The binder covered a surface of the ArdR protein, from Gammaproteobacteria, where a helix carrying aromatic side chains lies beside a β-strand and a charged loop. The binder was a nanobody, numbered here sequentially along its chain rather than by an antibody scheme.

Target sequence: MKTRQLFKAARKFRKDYCLQGGVVLIYNGQIYGWKDKVRSPCSEKPGAVAIDERGNRWIAAGGDPYNGAEKWEPISRGAEQHDQ

Starting nanobody: QVQLVESGGGSAQPGGSLRLSCAVSGSISGVLSVGWFRQAPGKQRELVARILPRPGTTNYADSVKGRFTISRDNGWNTVYLQSNSLKPEDSAVYYCNVFLLNGGAREGHLYWGQGTQVTVSS

Backbone model:
């Protein structure tokens, strides 16, 4: 799913379920949940994405699928932070 | 945490009716929304009908308006889809879905049933 389509899907998800704030949770391009804030990375599989209302994104990084992720890392929108 | 089991699928002739049921069990406090989705071979899963958290708000796909009716019992133990005036294009696997918000409204999750097949003769 393209990033713009994902933002639209997350916005619609929030409207449909009356969710304010927090982050929409996505794994393998599918919305699976919502949290009041970016927290508890060990509850998510590495590779899960969190999206807030402003379009900021985090990826659950480190760890393994059995123990969950170690941290939430911000995903930069700028090319300089993703030039690798 | 919650378990969803669909039933009531099967074969129908065009113009016929089927009543689908979804048994919801487990920790159901915090269920905010229930719905039915469907997926035909080679197509993406699509919304059919959903009862939203706002009282009296129900969404239907344009393709089923006037023919399908979603309902639930007062305890949220069973969700129904009354499917009337069936057409061949209604053939699909139908999935029950709930959205449950818990942890003092700190997190919510989507849960899905295994699906039940509906086949309408052409």
């Amino acid at each position: 799913m393209k990033t713009r389509q994902l933002f639209k899907a997350a916005r619609k998800f929030r409207k449909d379920y009356c969710l304010q704030g927090g982050v929409v949770l996505i794994y393998n391009g599918q919305i699976y949940g919502w949290k009041d804030k970016v927290r508890s990375p060990c509850s998510e599989k590495p590779g899960a994405v969190a999206i807030d209302e402003r379009g900021n994104r985090w990826i659950a990084a480190g760890g393994d699928p059995y123990n969950g992720a170690e941290k939430w890392e911000p995903i930069s929108r700028g090319a300089e932070q993703h030039d690798q | 945490q919650v378990q969803l089991v669909e039933s009531g699928g099967g074969s129908a002739q065009p113009g016929g009716s089927l009543r689908l049921s979804c048994a919801v069990s487990g920790s159901i406090s915090g269920v905010l929304s229930v719905g039915w989705f469907r997926q035909a071979p080679g197509k993406q899963r699509e919304l059919v009908a959903r009862i939203l958290p706002r009282p009296g708000t129900t969404n239907y796909a344009d393709s089923v308006k006037g023919r399908f009716t979603i309902s639930r019992d007062n305890g949220w133990n069973t969700v129904y889809l009354q499917s009337n005036s069936l057409k061949p294009e209604d053939s699909a696997v139908y999935y029950c879905n709930v959205f449950l918000l818990n942890g003092g409204a700190r997190e919510g999750h989507l849960y899905w049933g295994q699906g039940t097949q509906v086949t309408v003769s052409s």

At the outset, the nanobody's CDR3 ran along the target strand, making backbone hydrogen bonds to Tyr32, Trp34 and Asp36, and also reached Phe13, Tyr17 and Leu19. CDR1 and CDR2 met the target helix at Asp16 and Tyr17. All structures and outcomes here were predicted by computer, and none was measured. Each mutant was built on, and compared with, the best design so far, called the baseline. Mutated positions are the binder's, and the residues they touch are the target's.

## Mutant 1: Pro53Trp

Pro53, in CDR2, rested against the target's Tyr17. Predicted affinity following Pro53Trp turned out lower. The tryptophan found no lasting partner, suggesting that its large ring was poorly placed to take over the contact.

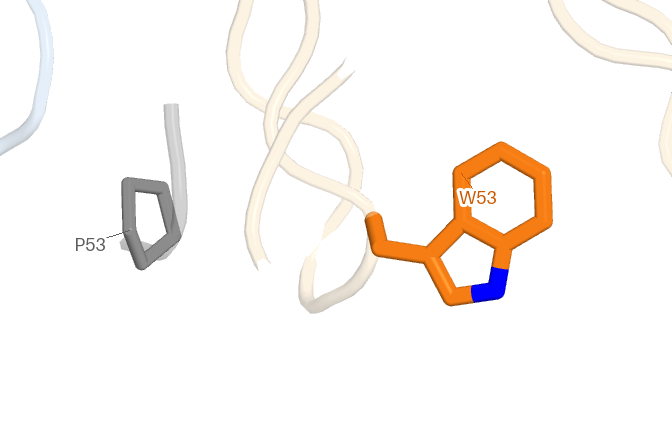
Pro53Trp, with the old binder laid onto the new pose and no target residue near enough to draw; close-ups show old side chains gray, new ones orange and target residues blue. Only one of the repeated predictions is pictured each time, with dashes for its possible hydrogen bonds; some don't hold up in repeat predictions, and the text doesn't count them.

## Mutant 2: Leu52Ile + Pro53Ala + Phe99Leu + Leu110Phe

In CDR2, Leu52 touched Asp16 and Pro53 touched Tyr17. In CDR3, Phe99 met Phe13, Tyr17 and Leu19, while Leu110 met Phe13 and Tyr32. The modeled combination appeared to impair binding. Ile52 switched to Tyr17, Ala53 lost contact, and Leu99 kept only Tyr17, while Phe110 added Tyr17 and Ile31. The losses may have outweighed the gains, but no single mutation could be blamed.

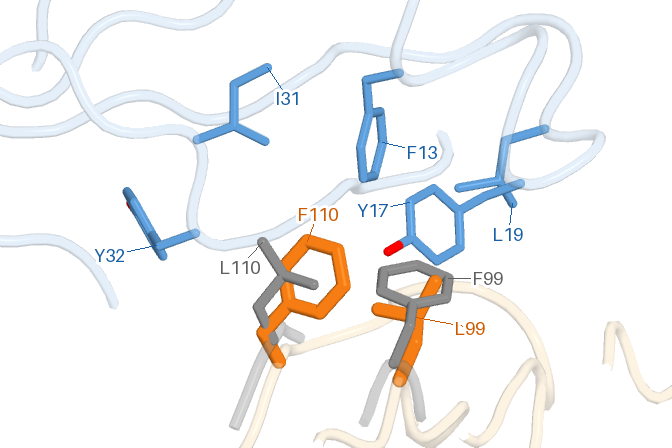
Leu110Phe and Phe99Leu with target Phe13, Tyr17, Leu19, Ile31 and Tyr32.

## Mutant 3: His109Tyr

His109, in CDR3, only grazed Tyr32 and Gly33. What His109Tyr did to predicted binding was strengthen it, and this mutant became the baseline. The tyrosine lay against Tyr32 and Glu44 and hydrogen-bonded to Lys35 and Glu44. Its longer ring and hydroxyl probably suited a site with both aromatic and charged neighbors.

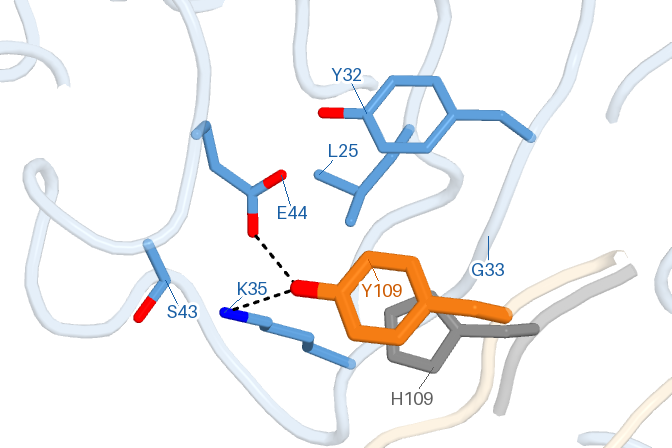
His109Tyr with target Tyr32, Lys35 and Glu44.

## Mutant 4: Phe99Tyr + Arg106Ser + Gly108Glu + Leu110Lys

Phe99 and Leu110 shared the nonpolar surface around Phe13, Arg106 met Asp36 and Arg39, and Gly108 bonded to the Trp34 backbone. With these four mutations swapped in, the nanobody was predicted to be a far weaker binder. It could not be placed reliably on the target, so new contacts were unknown. Adding polar and charged groups along a largely nonpolar face was a plausible cause.

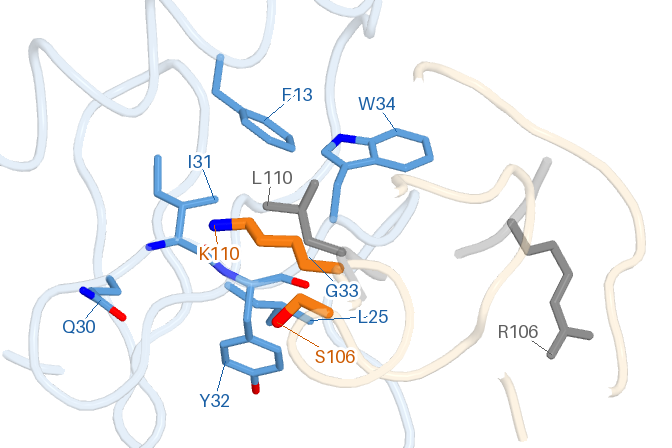
Arg106Ser and Leu110Lys, laid onto the earlier design's pose, with target Phe13, Ile31, Tyr32 and Trp34.

## Mutant 5: Leu101Arg

Leu101, in CDR3, leaned on Trp34. Leu101Arg made the nanobody bind worse in the model. The arginine held no consistent contact, perhaps because a flexible, charged chain favored water over the indole ring.

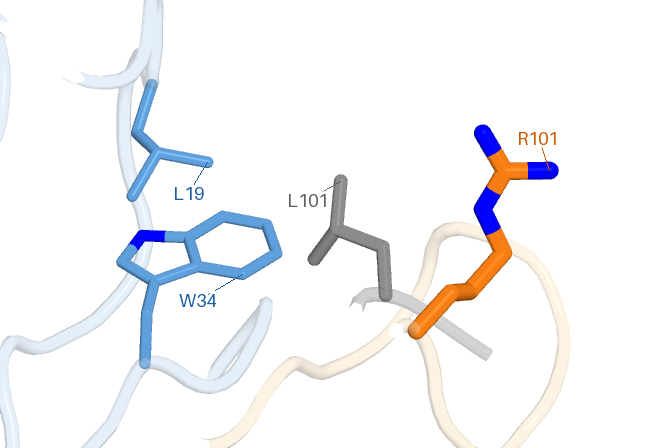
Leu101Arg with target Leu19 and Trp34.

## Mutant 6: Tyr109Gln

Tyr109 linked Tyr32 with Lys35 and Glu44. Computed affinity after Tyr109Gln came out lower. Glutamine merely brushed Tyr32 and Gly33, as histidine had, which suggested that hydrogen-bonding ability was insufficient without tyrosine's shape and reach.

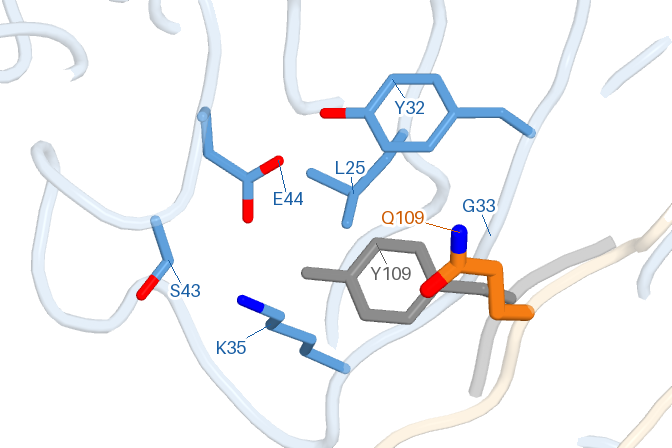
Tyr109Gln with target Tyr32, Gly33, Lys35 and Glu44.

## Mutant 7: Leu32Pro

The binder's Leu32, in CDR1, made a glancing contact with Tyr17. Leu32Pro appeared, when modeled, to impair binding. That contact faded, and the binder's Arg106 no longer lay against Arg39. So faint an original contact explained little; proline may also have strained the loop backbone.

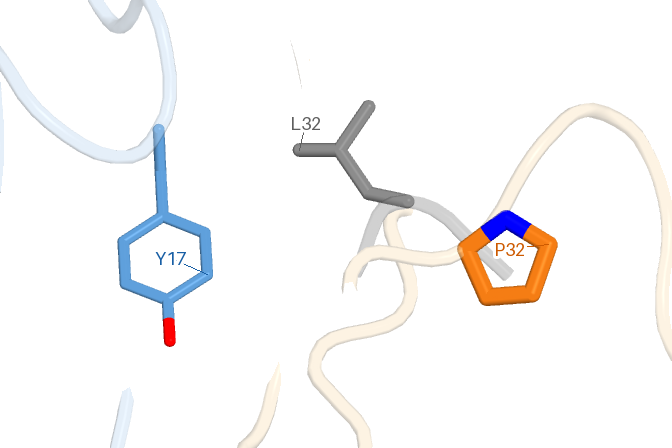
Leu32Pro with target Tyr17.

## Mutant 8: Tyr109Gly

The ring of Tyr109 covered Tyr32, and the residue hydrogen-bonded to Lys35 and Glu44. The predicted effect of Tyr109Gly was to weaken binding greatly. Glycine scarcely reached Tyr32, the nanobody settled differently, and its Arg50 lost a salt bridge to Asp16. The tyrosine therefore seemed to help position the whole binder.

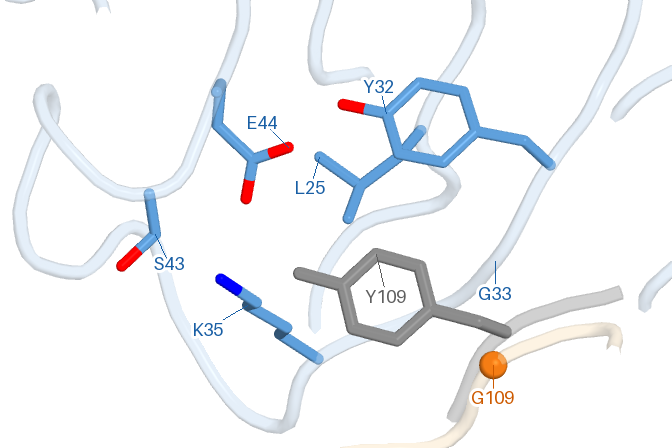
Tyr109Gly with target Tyr32, Lys35 and Glu44.

## Mutant 9: Ser29Asp + Phe99Leu + Gly108Ala + Tyr109Arg

Ser29, in CDR1, had no regular partner. Phe99 spanned Phe13, Tyr17 and Leu19, Gly108 bonded to Trp34, and Tyr109 joined Tyr32, Lys35 and Glu44. Swapping in all four mutations gave a weaker predicted binder. Asp29 stayed free and Ala108 kept the backbone bond, but Leu99 lost Leu19 and the binder's Leu101 left Trp34. Arg109 formed a salt bridge with Glu44 while approaching the positive Lys35. Repulsion and poorer nonpolar contact may both have contributed.

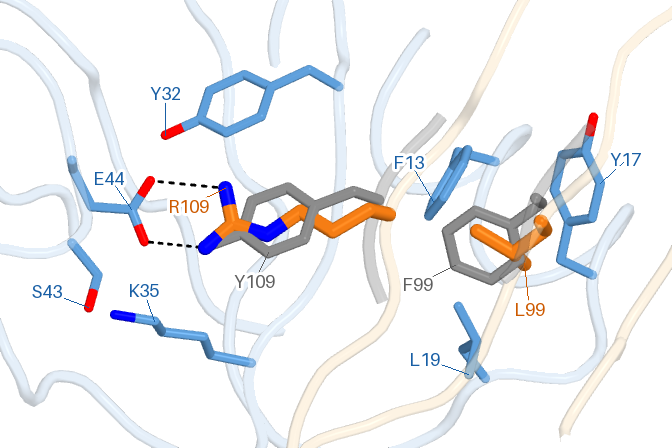
Tyr109Arg and Phe99Leu with target Phe13, Tyr17, Leu19, Tyr32, Lys35 and Glu44.

## Mutant 10: Leu52Tyr

Leu52 sat against Asp16 on the target helix. With Leu52Tyr, the nanobody was predicted to bind about as well as before, and the baseline was kept. Tyrosine replaced the packing with a hydrogen bond to the Asp16 backbone, apparently an even trade.

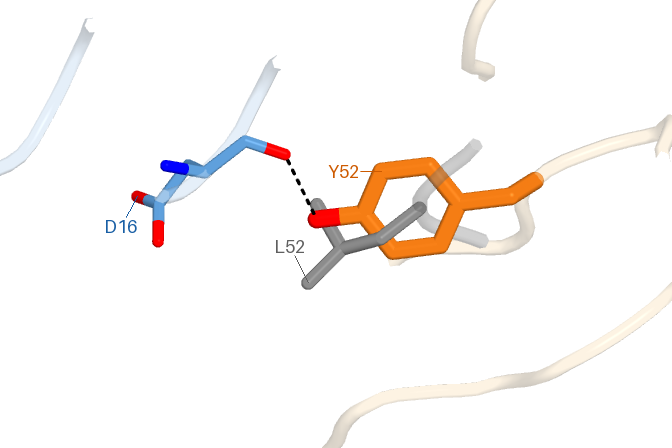
Leu52Tyr with target Asp16.

## Mutant 11: Phe99Ile

Phe99 lay across Phe13, Tyr17 and Leu19. Predicted affinity following Phe99Ile was much lower. Isoleucine reached only Tyr17, and the nanobody moved, losing the contact of its Leu101 with Trp34 and the salt bridge of its Arg50 with Asp16. A short, branched side chain probably could not replace the flat ring.

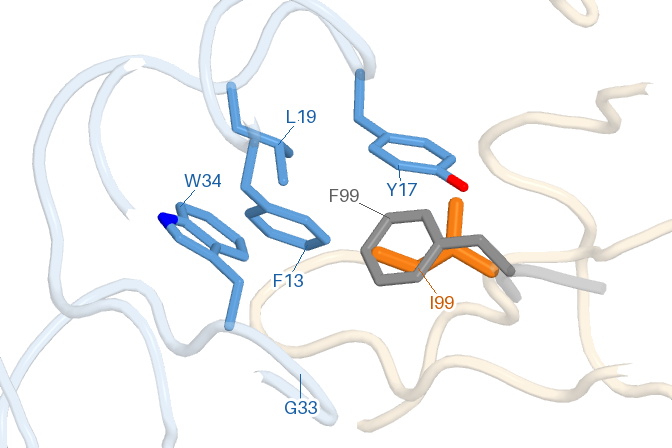
Phe99Ile with target Phe13, Tyr17 and Leu19.

## Mutant 12: Pro53Gly

Pro53 offered its small ring to Tyr17. In the model, Pro53Gly appeared to impair binding. Glycine, like tryptophan and alanine before it, made no sustained contact. Losing the contact with nothing in return, perhaps along with a looser CDR2, was the likely cost.

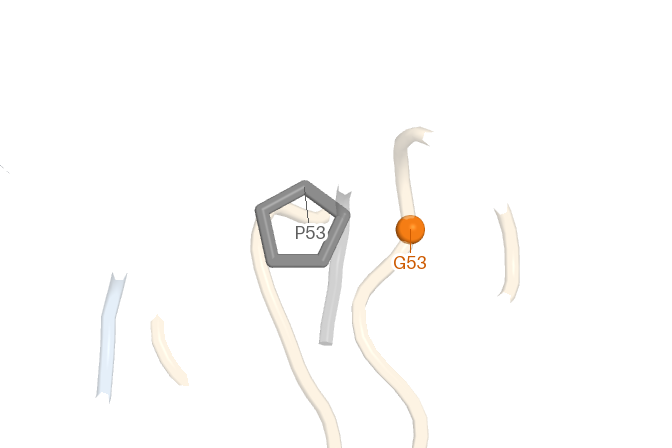
Pro53Gly, with the old binder laid onto the new pose and no target residue near enough to draw.

## Mutant 13: Leu110Phe

Leu110 touched Phe13, Ile31 and Tyr32 and bonded to the Tyr32 backbone. What Leu110Phe did on its own was strengthen predicted binding, and it joined His109Tyr in the baseline. Phenylalanine kept the backbone bond and exchanged Ile31 for Tyr17, which the binder's Leu52 now also reached. The ring probably fitted this aromatic cluster better, a benefit apparently masked in mutant 2.

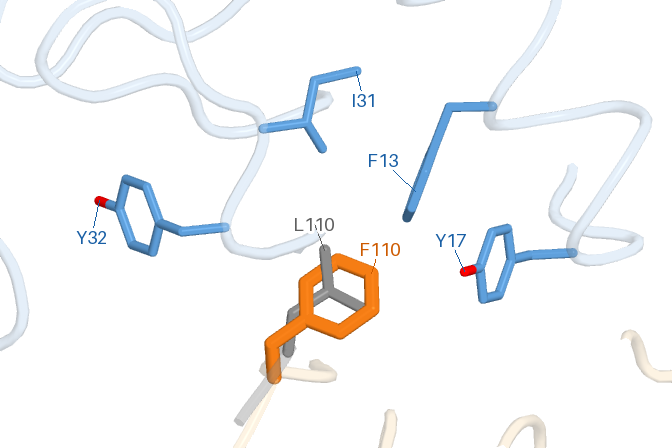
Leu110Phe with target Phe13, Tyr17, Ile31 and Tyr32.

## Mutant 14: Leu52Ile

Leu52 now touched both Asp16 and Tyr17. Swapping in Leu52Ile left a weaker binder, by prediction. Isoleucine only skimmed Asp16, and the neighboring Pro53 lost Tyr17. Since tyrosine had been tolerated, the difficulty was probably branching close to the backbone rather than size.

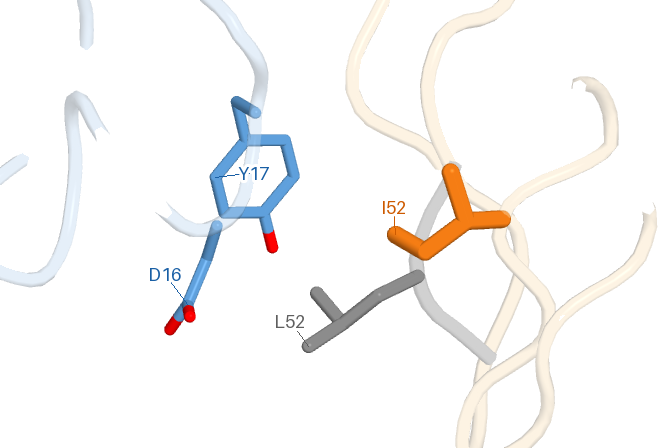
Leu52Ile with target Asp16 and Tyr17.

## Mutant 15: Pro53Ala + Leu101Tyr + Ala105Arg + Gly108Ala

Pro53 touched Asp16 and Tyr17, and Leu101 touched Leu19 and Trp34. Ala105 grazed Trp34, and Gly108 bonded to its backbone. Together these mutations made the nanobody bind better in the model, and all four entered the baseline. Ala53 lost contact, while Tyr101 and Ala108 both stayed with Trp34. Arg105 took over from the binder's Arg106 a backbone hydrogen bond to Arg39, despite their like charges, and the binder's Ser33 gained a hydrogen bond to Tyr17. That bond or the new aromatic pairing may have helped, but no mutation was tested alone.

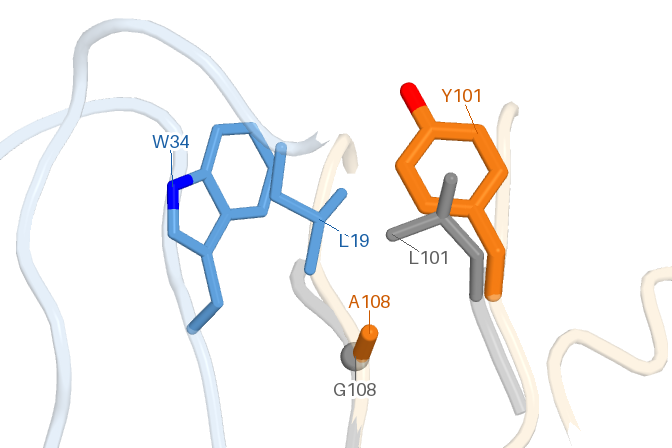
Gly108Ala and Leu101Tyr with target Leu19 and Trp34.

## Mutant 16: Phe99Trp

Phe99 still met Phe13, Tyr17 and Leu19. Computed affinity following Phe99Trp turned out lower. Tryptophan kept all three partners, but the binder lost the hydrogen bond from Ser33 to Tyr17 and the salt bridge from Arg50 to Asp16. The larger ring may have nudged those neighbors out of position.

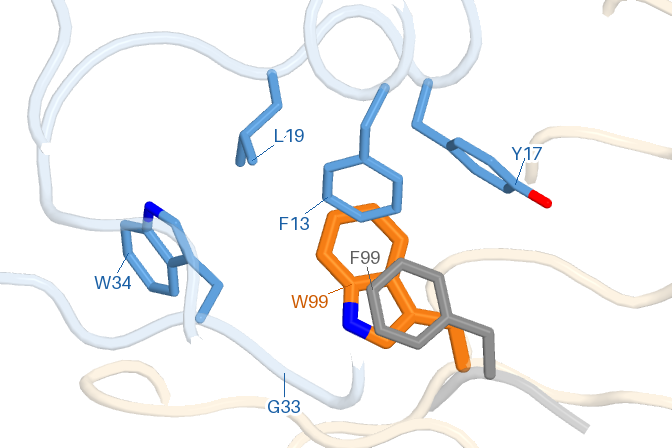
Phe99Trp with target Phe13, Tyr17 and Leu19.

## What the target favored

The best design was mutant 15, carrying Pro53Ala + Leu101Tyr + Ala105Arg + Gly108Ala + His109Tyr + Leu110Phe. It was predicted to bind far better than the starting nanobody, with a confidently modeled interface.

Final nanobody: QVQLVESGGGSAQPGGSLRLSCAVSGSISGVLSVGWFRQAPGKQRELVARILARPGTTNYADSVKGRFTISRDNGWNTVYLQSNSLKPEDSAVYYCNVFLYNGGRREAYFYWGQGTQVTVSS

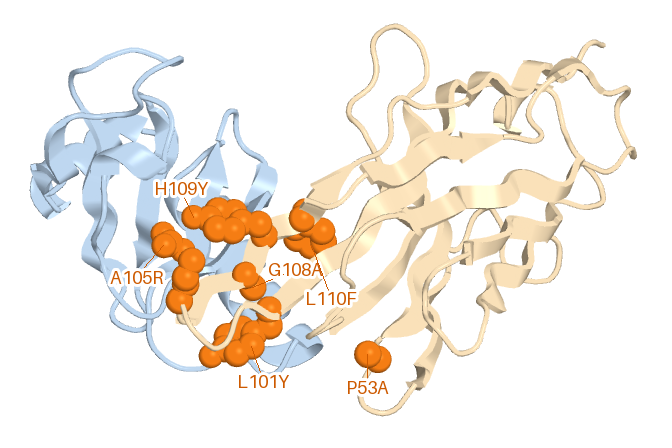
The final complex, with the target pale blue, the binder pale orange and side chains that differ from the start as orange spheres.

The predictions favored a CDR3 whose backbone paired with the target's Tyr32, Trp34 and Asp36 and which presented aromatic rings of particular sizes. Binder position 99 preferred phenylalanine, against Phe13, Tyr17 and Leu19. Position 110 favored phenylalanine among Phe13, Tyr17 and Tyr32. Position 109 favored tyrosine, whose ring met Tyr32 and which hydrogen-bonded to Glu44.

Around this core, the better models kept leucine or tyrosine at 101 against Trp34, glycine or alanine at 108, and leucine or tyrosine at 52. The final design also had salt bridges from its Arg50 to Asp16, Arg106 to Asp36 and Glu107 to Arg39, though none was tested in isolation.

The predictions argued against isoleucine at 52 or 99, tryptophan at 99, arginine at 101, glutamine or glycine at 109, and proline at 32. Tryptophan and glycine were disfavored at 53, where alanine succeeded only alongside other mutations. Charged side chains at 108 and 110 remained suspect, although they were tried only within a larger set.